The target is a DinB-like domain-containing protein from Streptomyces: MTDNARLVAFVRARLDEEEDVARAAGGEGWRCPAEVPGEIHDRTGAIAFSLRTHGYDHHIARQDPARTLQRIETSRVLLDEYAEVAALDTDRPERDFASGRAFGLGFVVRQMAAEHAGHPEYQVKWLPRFTQ

The starting design is a 69-residue minibinder: MSEEEEDDEFYRLMYLYILYVYQYGGKEKIRRLLEFLRNNPDFSPEDFMEFLKELGVDEEEFEEFVRRR

Backbone model:
Amino acid sequence: MTDNARLVAFVRARLDEEEDVARAAGGEGWRCPAEVPGEIHDRTGAIAFSLRTHGYDHHIARQDPARTLQRIETSRVLLDEYAEVAALDTDRPERDFASGRAFGLGFVVRQMAAEHAGHPEYQVKWLPRFTQ
Amino acid sequence: MSEEEEDDEFYRLMYLYILYVYQYGGKEKIRRLLEFLRNNPDFSPEDFMEFLKELGVDEEEFEEFVRRR
């Protein structure tokens, strides 16, 4: 398996795991009602969380599973496209459109991977390289 | 501009286009961008800017995004 194929597999596995967690949680439309600071309600009005104070509630509400699933789908569209051209994403690319496209896709995929830099399978060599 | 500087700018522009739309455009806009890139292998910077307008990307916001990078 090539290094770029390992990168793609790593990111895909992380997206699959994140999707499993989001789907298991379920829920959407998380919001913070002004009347009850610290509470996060779901779309039905049921209390999803009750938190102590200051900013946690608004930050957490922005992470509802439905928004997470949308981001995962966006990431998969790009990852699937990159996987088709990953062989062109080399250290010494040709000066042509196909190589530039592959490099650009690969740069973004490496940013996705870096979000999981704490994962035991993450490889530091995947850090994005802009100028060679 | 030297050949190496043109190459660096080409690759920088390509990844910045993709990164911007990935971060702010969502699934449908990224699909349209990828389709544009596949179907227009000889695009000019002008062609790309017209495409971004059609995609709904604000030129000033993209230029600010580029400046921050």

The target's site is mostly helical. One stretch runs from E73 to E81, and another from F97 to M112, where G100 and G104 lie among larger side chains. Loop residues P93 to D96 and F130 complete the surface. Below, residues numbered 73 or higher are the target's, and all others are the binder's. Every structure and binding effect here comes from computation, not measurement.

## Round 1

Problem: L34, in the binder's second helix, rests against target E81. How does L34->V compare with the starting design in affinity?

Solution: It is predicted to fall short, and no reliable pose emerges. Valine's branching near the backbone may suit the helix poorly.

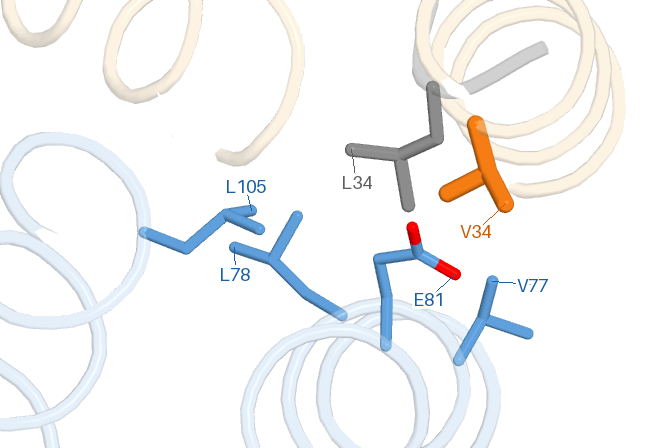
L34->V near target V77, L78, E81 and L105, with the old side chain gray, the new one orange and target residues blue. The close-ups each come from a single predicted structure, whose polar contacts are dashed; only those that persist from model to model count as bonds in the text.

## Round 2

Problem: Y15, in the first helix, touches G104, F107 and F130, while L34 meets E81. Is binding preserved with Y15->W/L34->F?

Solution: No, predicted binding is reduced, and the placement is uncertain. The larger rings may crowd the interface, but neither can be blamed alone.

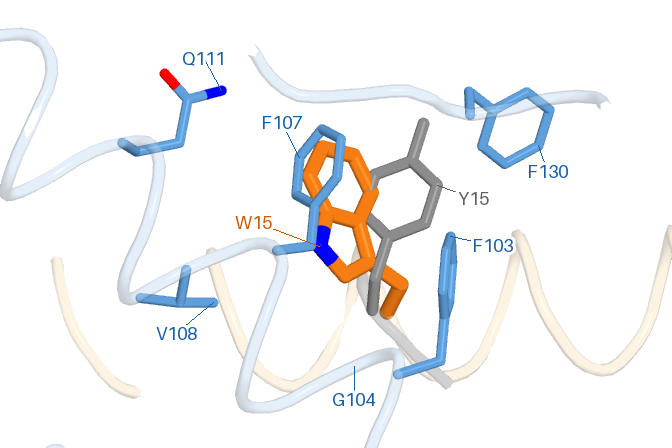
Y15->W laid onto the earlier pose, near target G104, F107 and F130.

## Round 3

Problem: First-helix Y11 contacts P93, G100 and F103 and hydrogen-bonds to E94's backbone. Describe how Y11->W binds compared with the start.

Solution: It is predicted to bind more weakly, with no dependable pose. Tryptophan may be too broad for this space.

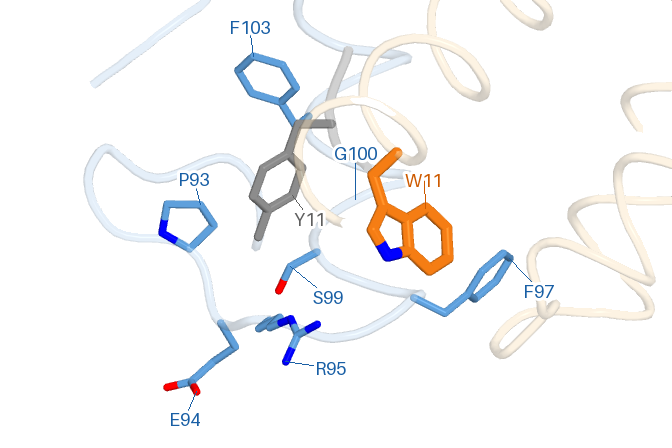
Y11->W laid onto the earlier pose, near target P93, E94, G100 and F103.

## Round 4

Problem: First-helix I18 lies against G104, L105 and V108. Assume I18->M is introduced. Is binding predicted to drop?

Solution: Yes, it is predicted to drop. The new contacts are unresolved, but flexible methionine may fit this patch less snugly than compact isoleucine.

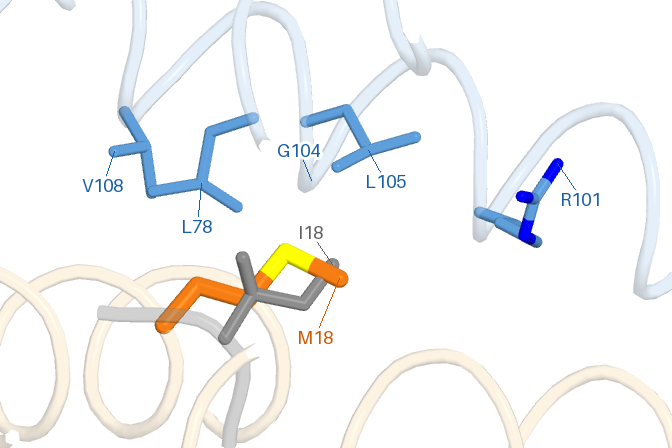
I18->M near target G104, L105 and V108.

## Round 5

Problem: G26, in a binder loop, only grazes T74. How does G26->N compare with the start?

Solution: Its predicted affinity is lower, and its pose is unclear. The turn may need glycine's small size or backbone freedom.

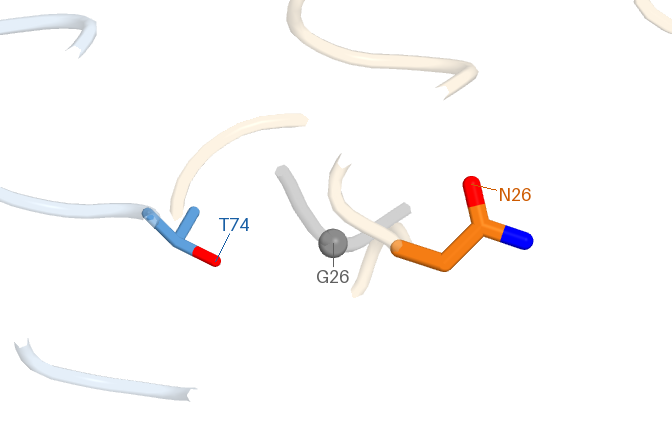
G26->N laid onto the earlier pose, near target T74.

## Round 6

Problem: First-helix M14 covers G100 and R101. Does binding hold up with M14->Q?

Solution: No, computed binding is reduced, without a convincing pose. Glutamine is similar in length, so the cost may lie in burying its polar amide.

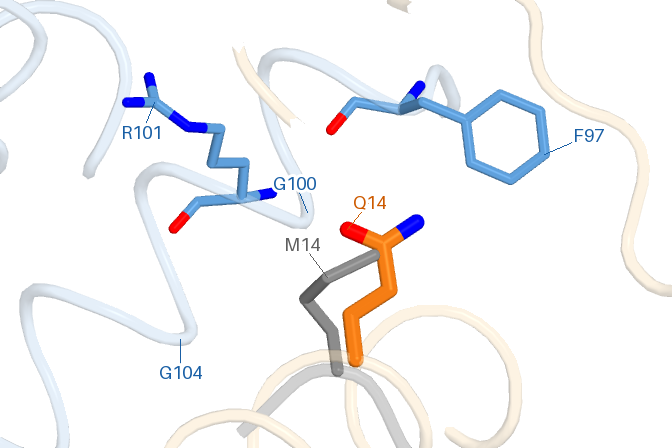
M14->Q near target F97, G100, R101 and G104.

## Round 7

Problem: M14->R replaces the same methionine over G100 and R101. Describe its binding relative to the start.

Solution: Modelled binding is weaker, and the placement is unsettled. Arginine would plausibly put positive charge uncomfortably near R101.

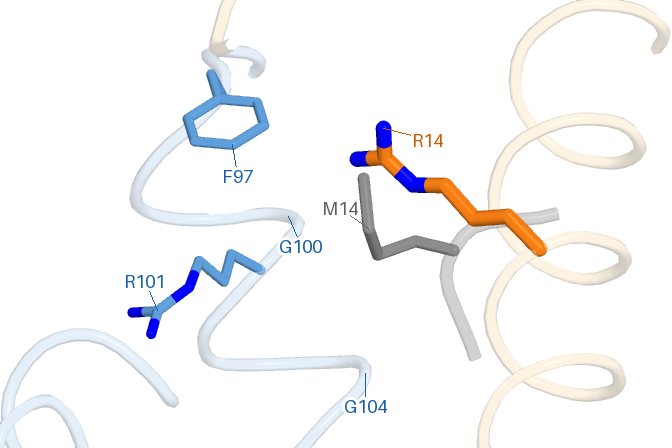
M14->R near target F97, G100, R101 and G104.

## Round 8

Problem: First-helix D7 forms a salt bridge with R95, and I18 meets G104, L105 and V108. Would D7->Q/I18->D lower binding?

Solution: Yes, a drop is predicted, with no trustworthy pose. Burying aspartate in a nonpolar patch is probably costly, though losing the salt bridge could also matter.

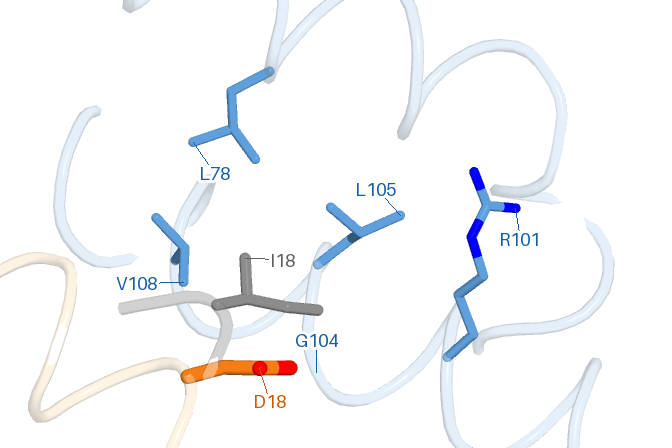
I18->D near target G104, L105 and V108.

## Round 9

Problem: E3, early in the first helix, hardly reaches R95. How does E3->V compare with the start?

Solution: The predictions match closely. V3 makes no lasting contact, E6 loses its salt bridge to R95, and Y15 picks up F103. This tip seems peripheral, and the start remains the best design so far.

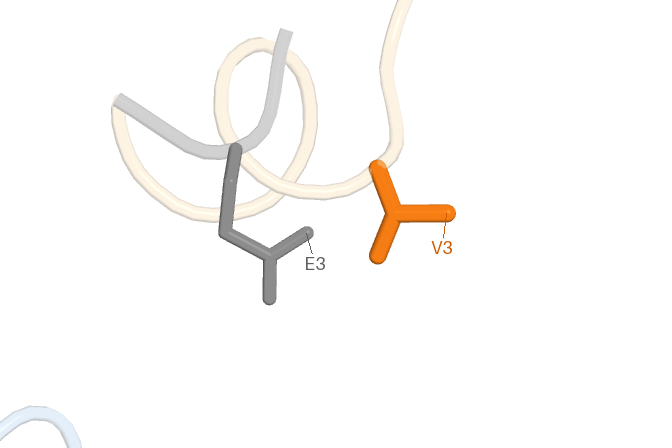
E3->V with the old binder laid onto the new pose, and no target residue near enough to draw.

## Round 10

Problem: Y11 sits against P93, G100 and F103 and bonds to E94's backbone. Is binding preserved with Y11->A?

Solution: No, it is predicted to weaken, and no clear pose forms. Alanine probably leaves the ring's space empty.

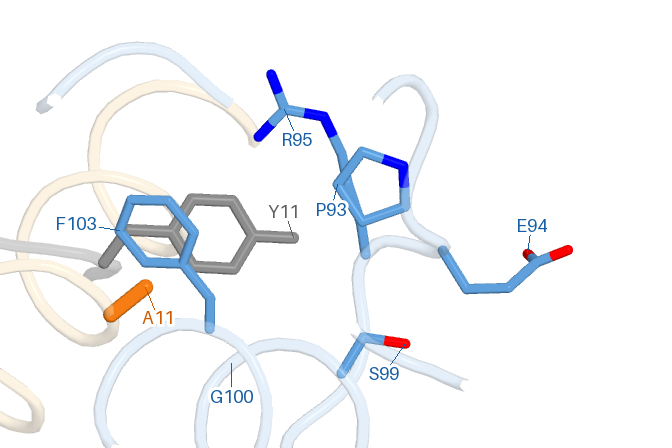
Y11->A near target P93, E94, G100 and F103.

## Round 11

Problem: While Y11 lies among P93, G100 and F103, neighbouring R12 has no consistent target partner. Describe how Y11->V/R12->F binds relative to the start.

Solution: It is expected to bind more weakly, with uncertain contacts. Valine may be a poor substitute for a ring, but the effect of F12 cannot be separated.

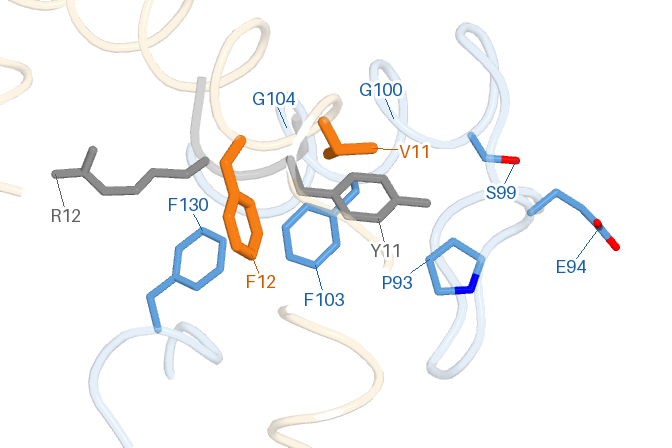
Y11->V/R12->F near target P93, G100, F103 and F130.

## Round 12

Problem: Y15 contacts G104, F107 and F130. Assume Y15->A is introduced. Is binding predicted to drop?

Solution: No, it is predicted to rise greatly. A15 nestles against F103 and F107, L16 gains F130, and L34 gains V77. A small side chain likely lets the helices settle together. This becomes the best design so far.

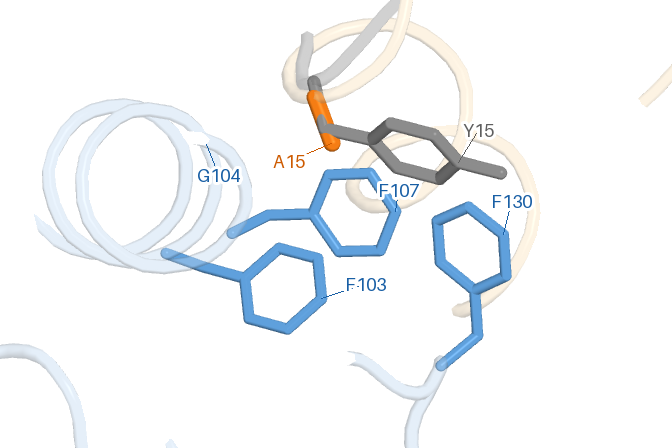
Y15->A near target F103, G104, F107 and F130.

## Round 13

Problem: With A15 in place, first-helix E6 has no stable contact, while D7 forms a salt bridge with R95. How does E6->Q/D7->L compare with the best design so far?

Solution: Predicted affinity is about equal, and neither edit is kept. Q6 stays free, and L7 touches R95 without pairing charges, suggesting this salt bridge is dispensable.

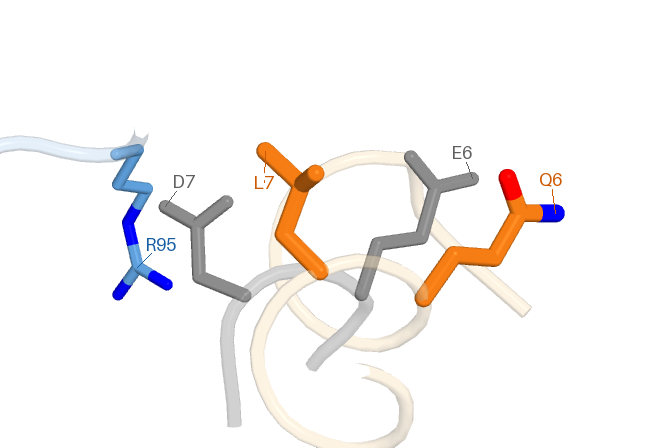
E6->Q/D7->L near target R95.

## Round 14

Problem: L34 now touches V77 and E81. Is binding preserved with L34->A?

Solution: Yes, it is essentially preserved in the prediction, and L34 stays. A34 still meets E81. Alanine favors helices, so valine's earlier cost may reflect shape more than size, although the backgrounds differ.

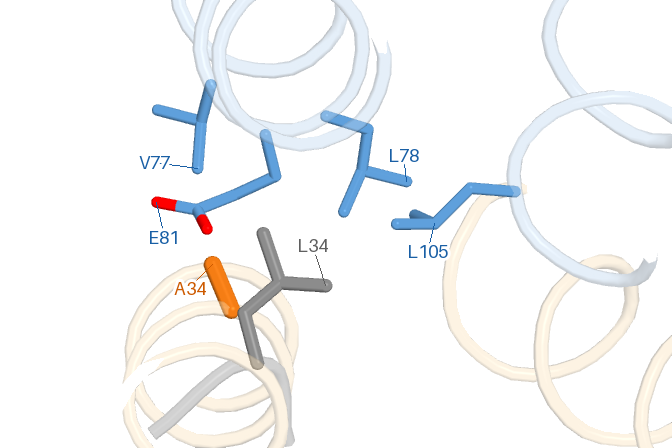
L34->A near target V77, L78, E81 and L105.

## Round 15

Problem: First-helix L19 leans on V108. Describe how L19->N binds compared with the best design so far.

Solution: It is predicted to bind more weakly. N19 still reaches V108, while L37 loses F97. A polar amide is probably a poor partner for valine's hydrocarbon surface.

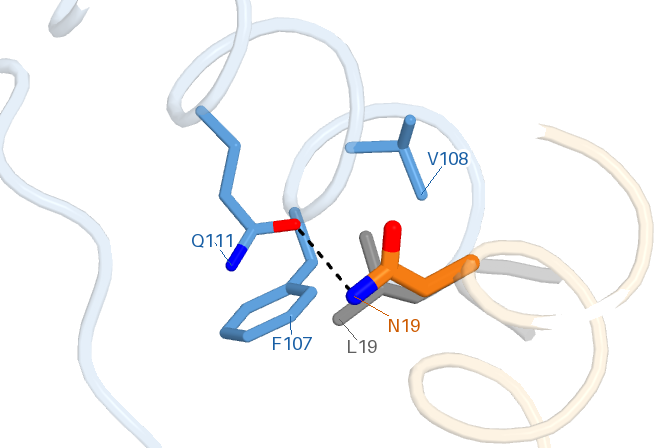
L19->N near target F107, V108 and Q111.

## Round 16

Problem: Y11 contacts P93, G100 and F103 and bonds to E94's backbone. Second-helix K27 forms a salt bridge with E73 and a backbone hydrogen bond to T74. Would Y11->F/K27->L lower binding?

Solution: No, it is predicted to rise, and both edits carry forward. Those polar bonds disappear, but F11 keeps the packing and adds S99, L27 lies against E73 and T74, and R31 now pairs with E73. Nonpolar fit may outweigh the lost bonds, though neither edit earns separate credit.

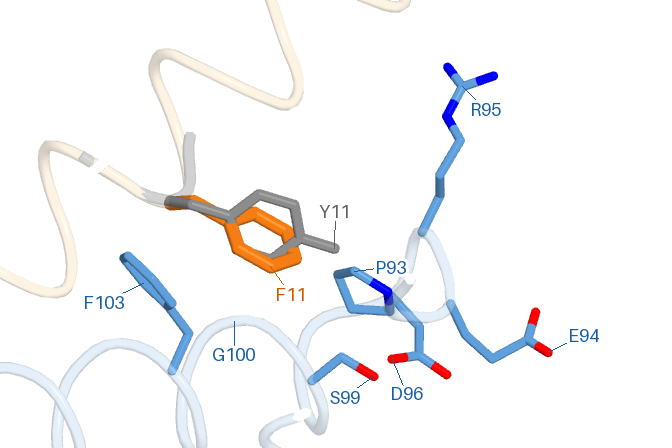
Y11->F near target P93, E94, S99, G100 and F103.

## Round 17

Problem: F43, in a binder loop, now only brushes F97. How does F43->A compare with the best design so far?

Solution: It is predicted to outperform that design and is kept. A43 and third-helix F48 both contact F97, and R31 gains V77. Removing the ring may let the binder close around F97.

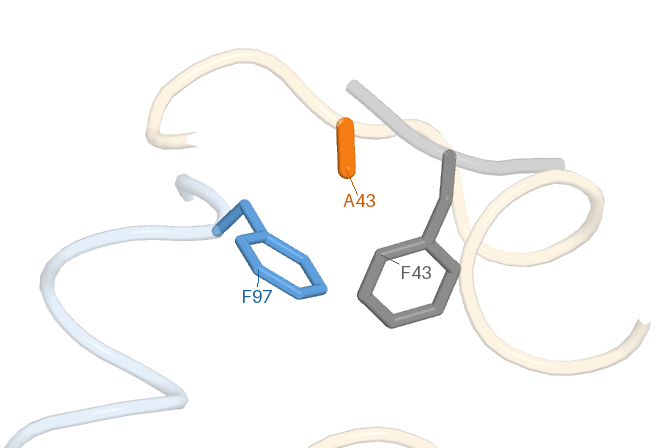
F43->A near target F97.

## Round 18

Problem: Loop residue N40 makes only glancing contact with F97. Is binding preserved with N40->P?

Solution: No, predicted binding is reduced. P40 presses on F97 and R38 gains packing against E81, but A15 loses F130. The contacts give no clear explanation, though proline may strain the loop.

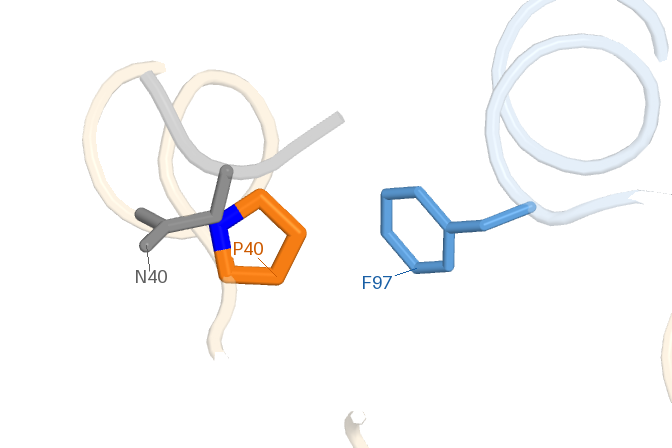
N40->P near target F97.

## Round 19

Problem: Second-helix I30 touches T74 and L78. Describe how I30->F binds compared with the best design so far.

Solution: It is predicted to bind about as well, and I30 stays. F30 keeps both partners, F36 gains F97, and R38 pairs with E84. There seems to be room for a ring, but little benefit.

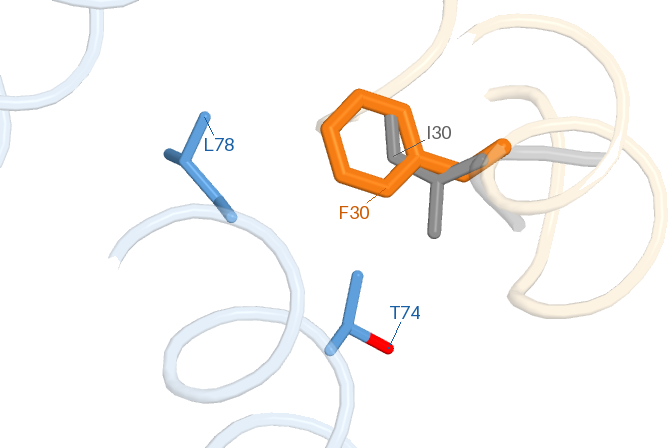
I30->F near target T74 and L78.

## What the target wants

The best design overall carries Y11->F/Y15->A/K27->L/F43->A and is predicted to bind far better than the start, with a confidently modelled interface: MSEEEEDDEFFRLMALYILYVYQYGGLEKIRRLLEFLRNNPDASPEDFMEFLKELGVDEEEFEEFVRRR

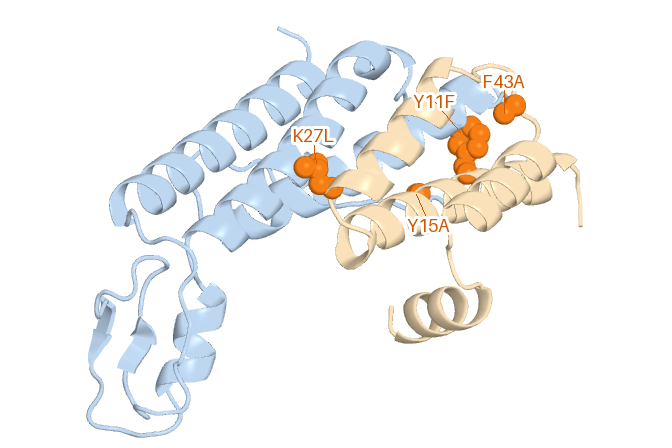
The whole final complex, with the target pale blue, the binder pale orange and side chains that differ from the start as orange spheres.

The predictions favor a nonpolar first helix shaped to the surface around target G100 and G104. That means a single aromatic ring at binder position 11, methionine at 14, isoleucine at 18, leucine at 19 and, above all, a small alanine at 15. Binder Y22 packs broadly and hydrogen-bonds to target S75, though no edit tests it.

On the second helix, L27, I30 and L34 cover the target from E73 to E81, with salt bridges from R31 and R38. L27 is supported only together with F11, while position 30 tolerates phenylalanine and 34 tolerates alanine. Near target F97, the predictions prefer alanine to phenylalanine at 43. The acidic residues at 3, 6 and 7 appear to matter little.

The predictions argue against polar or charged side chains at 14 and 19, and probably 18, as well as bulk at 15, tryptophan or small residues at 11, and valine at 34. In the loops, they favor keeping G26 and avoiding proline at 40.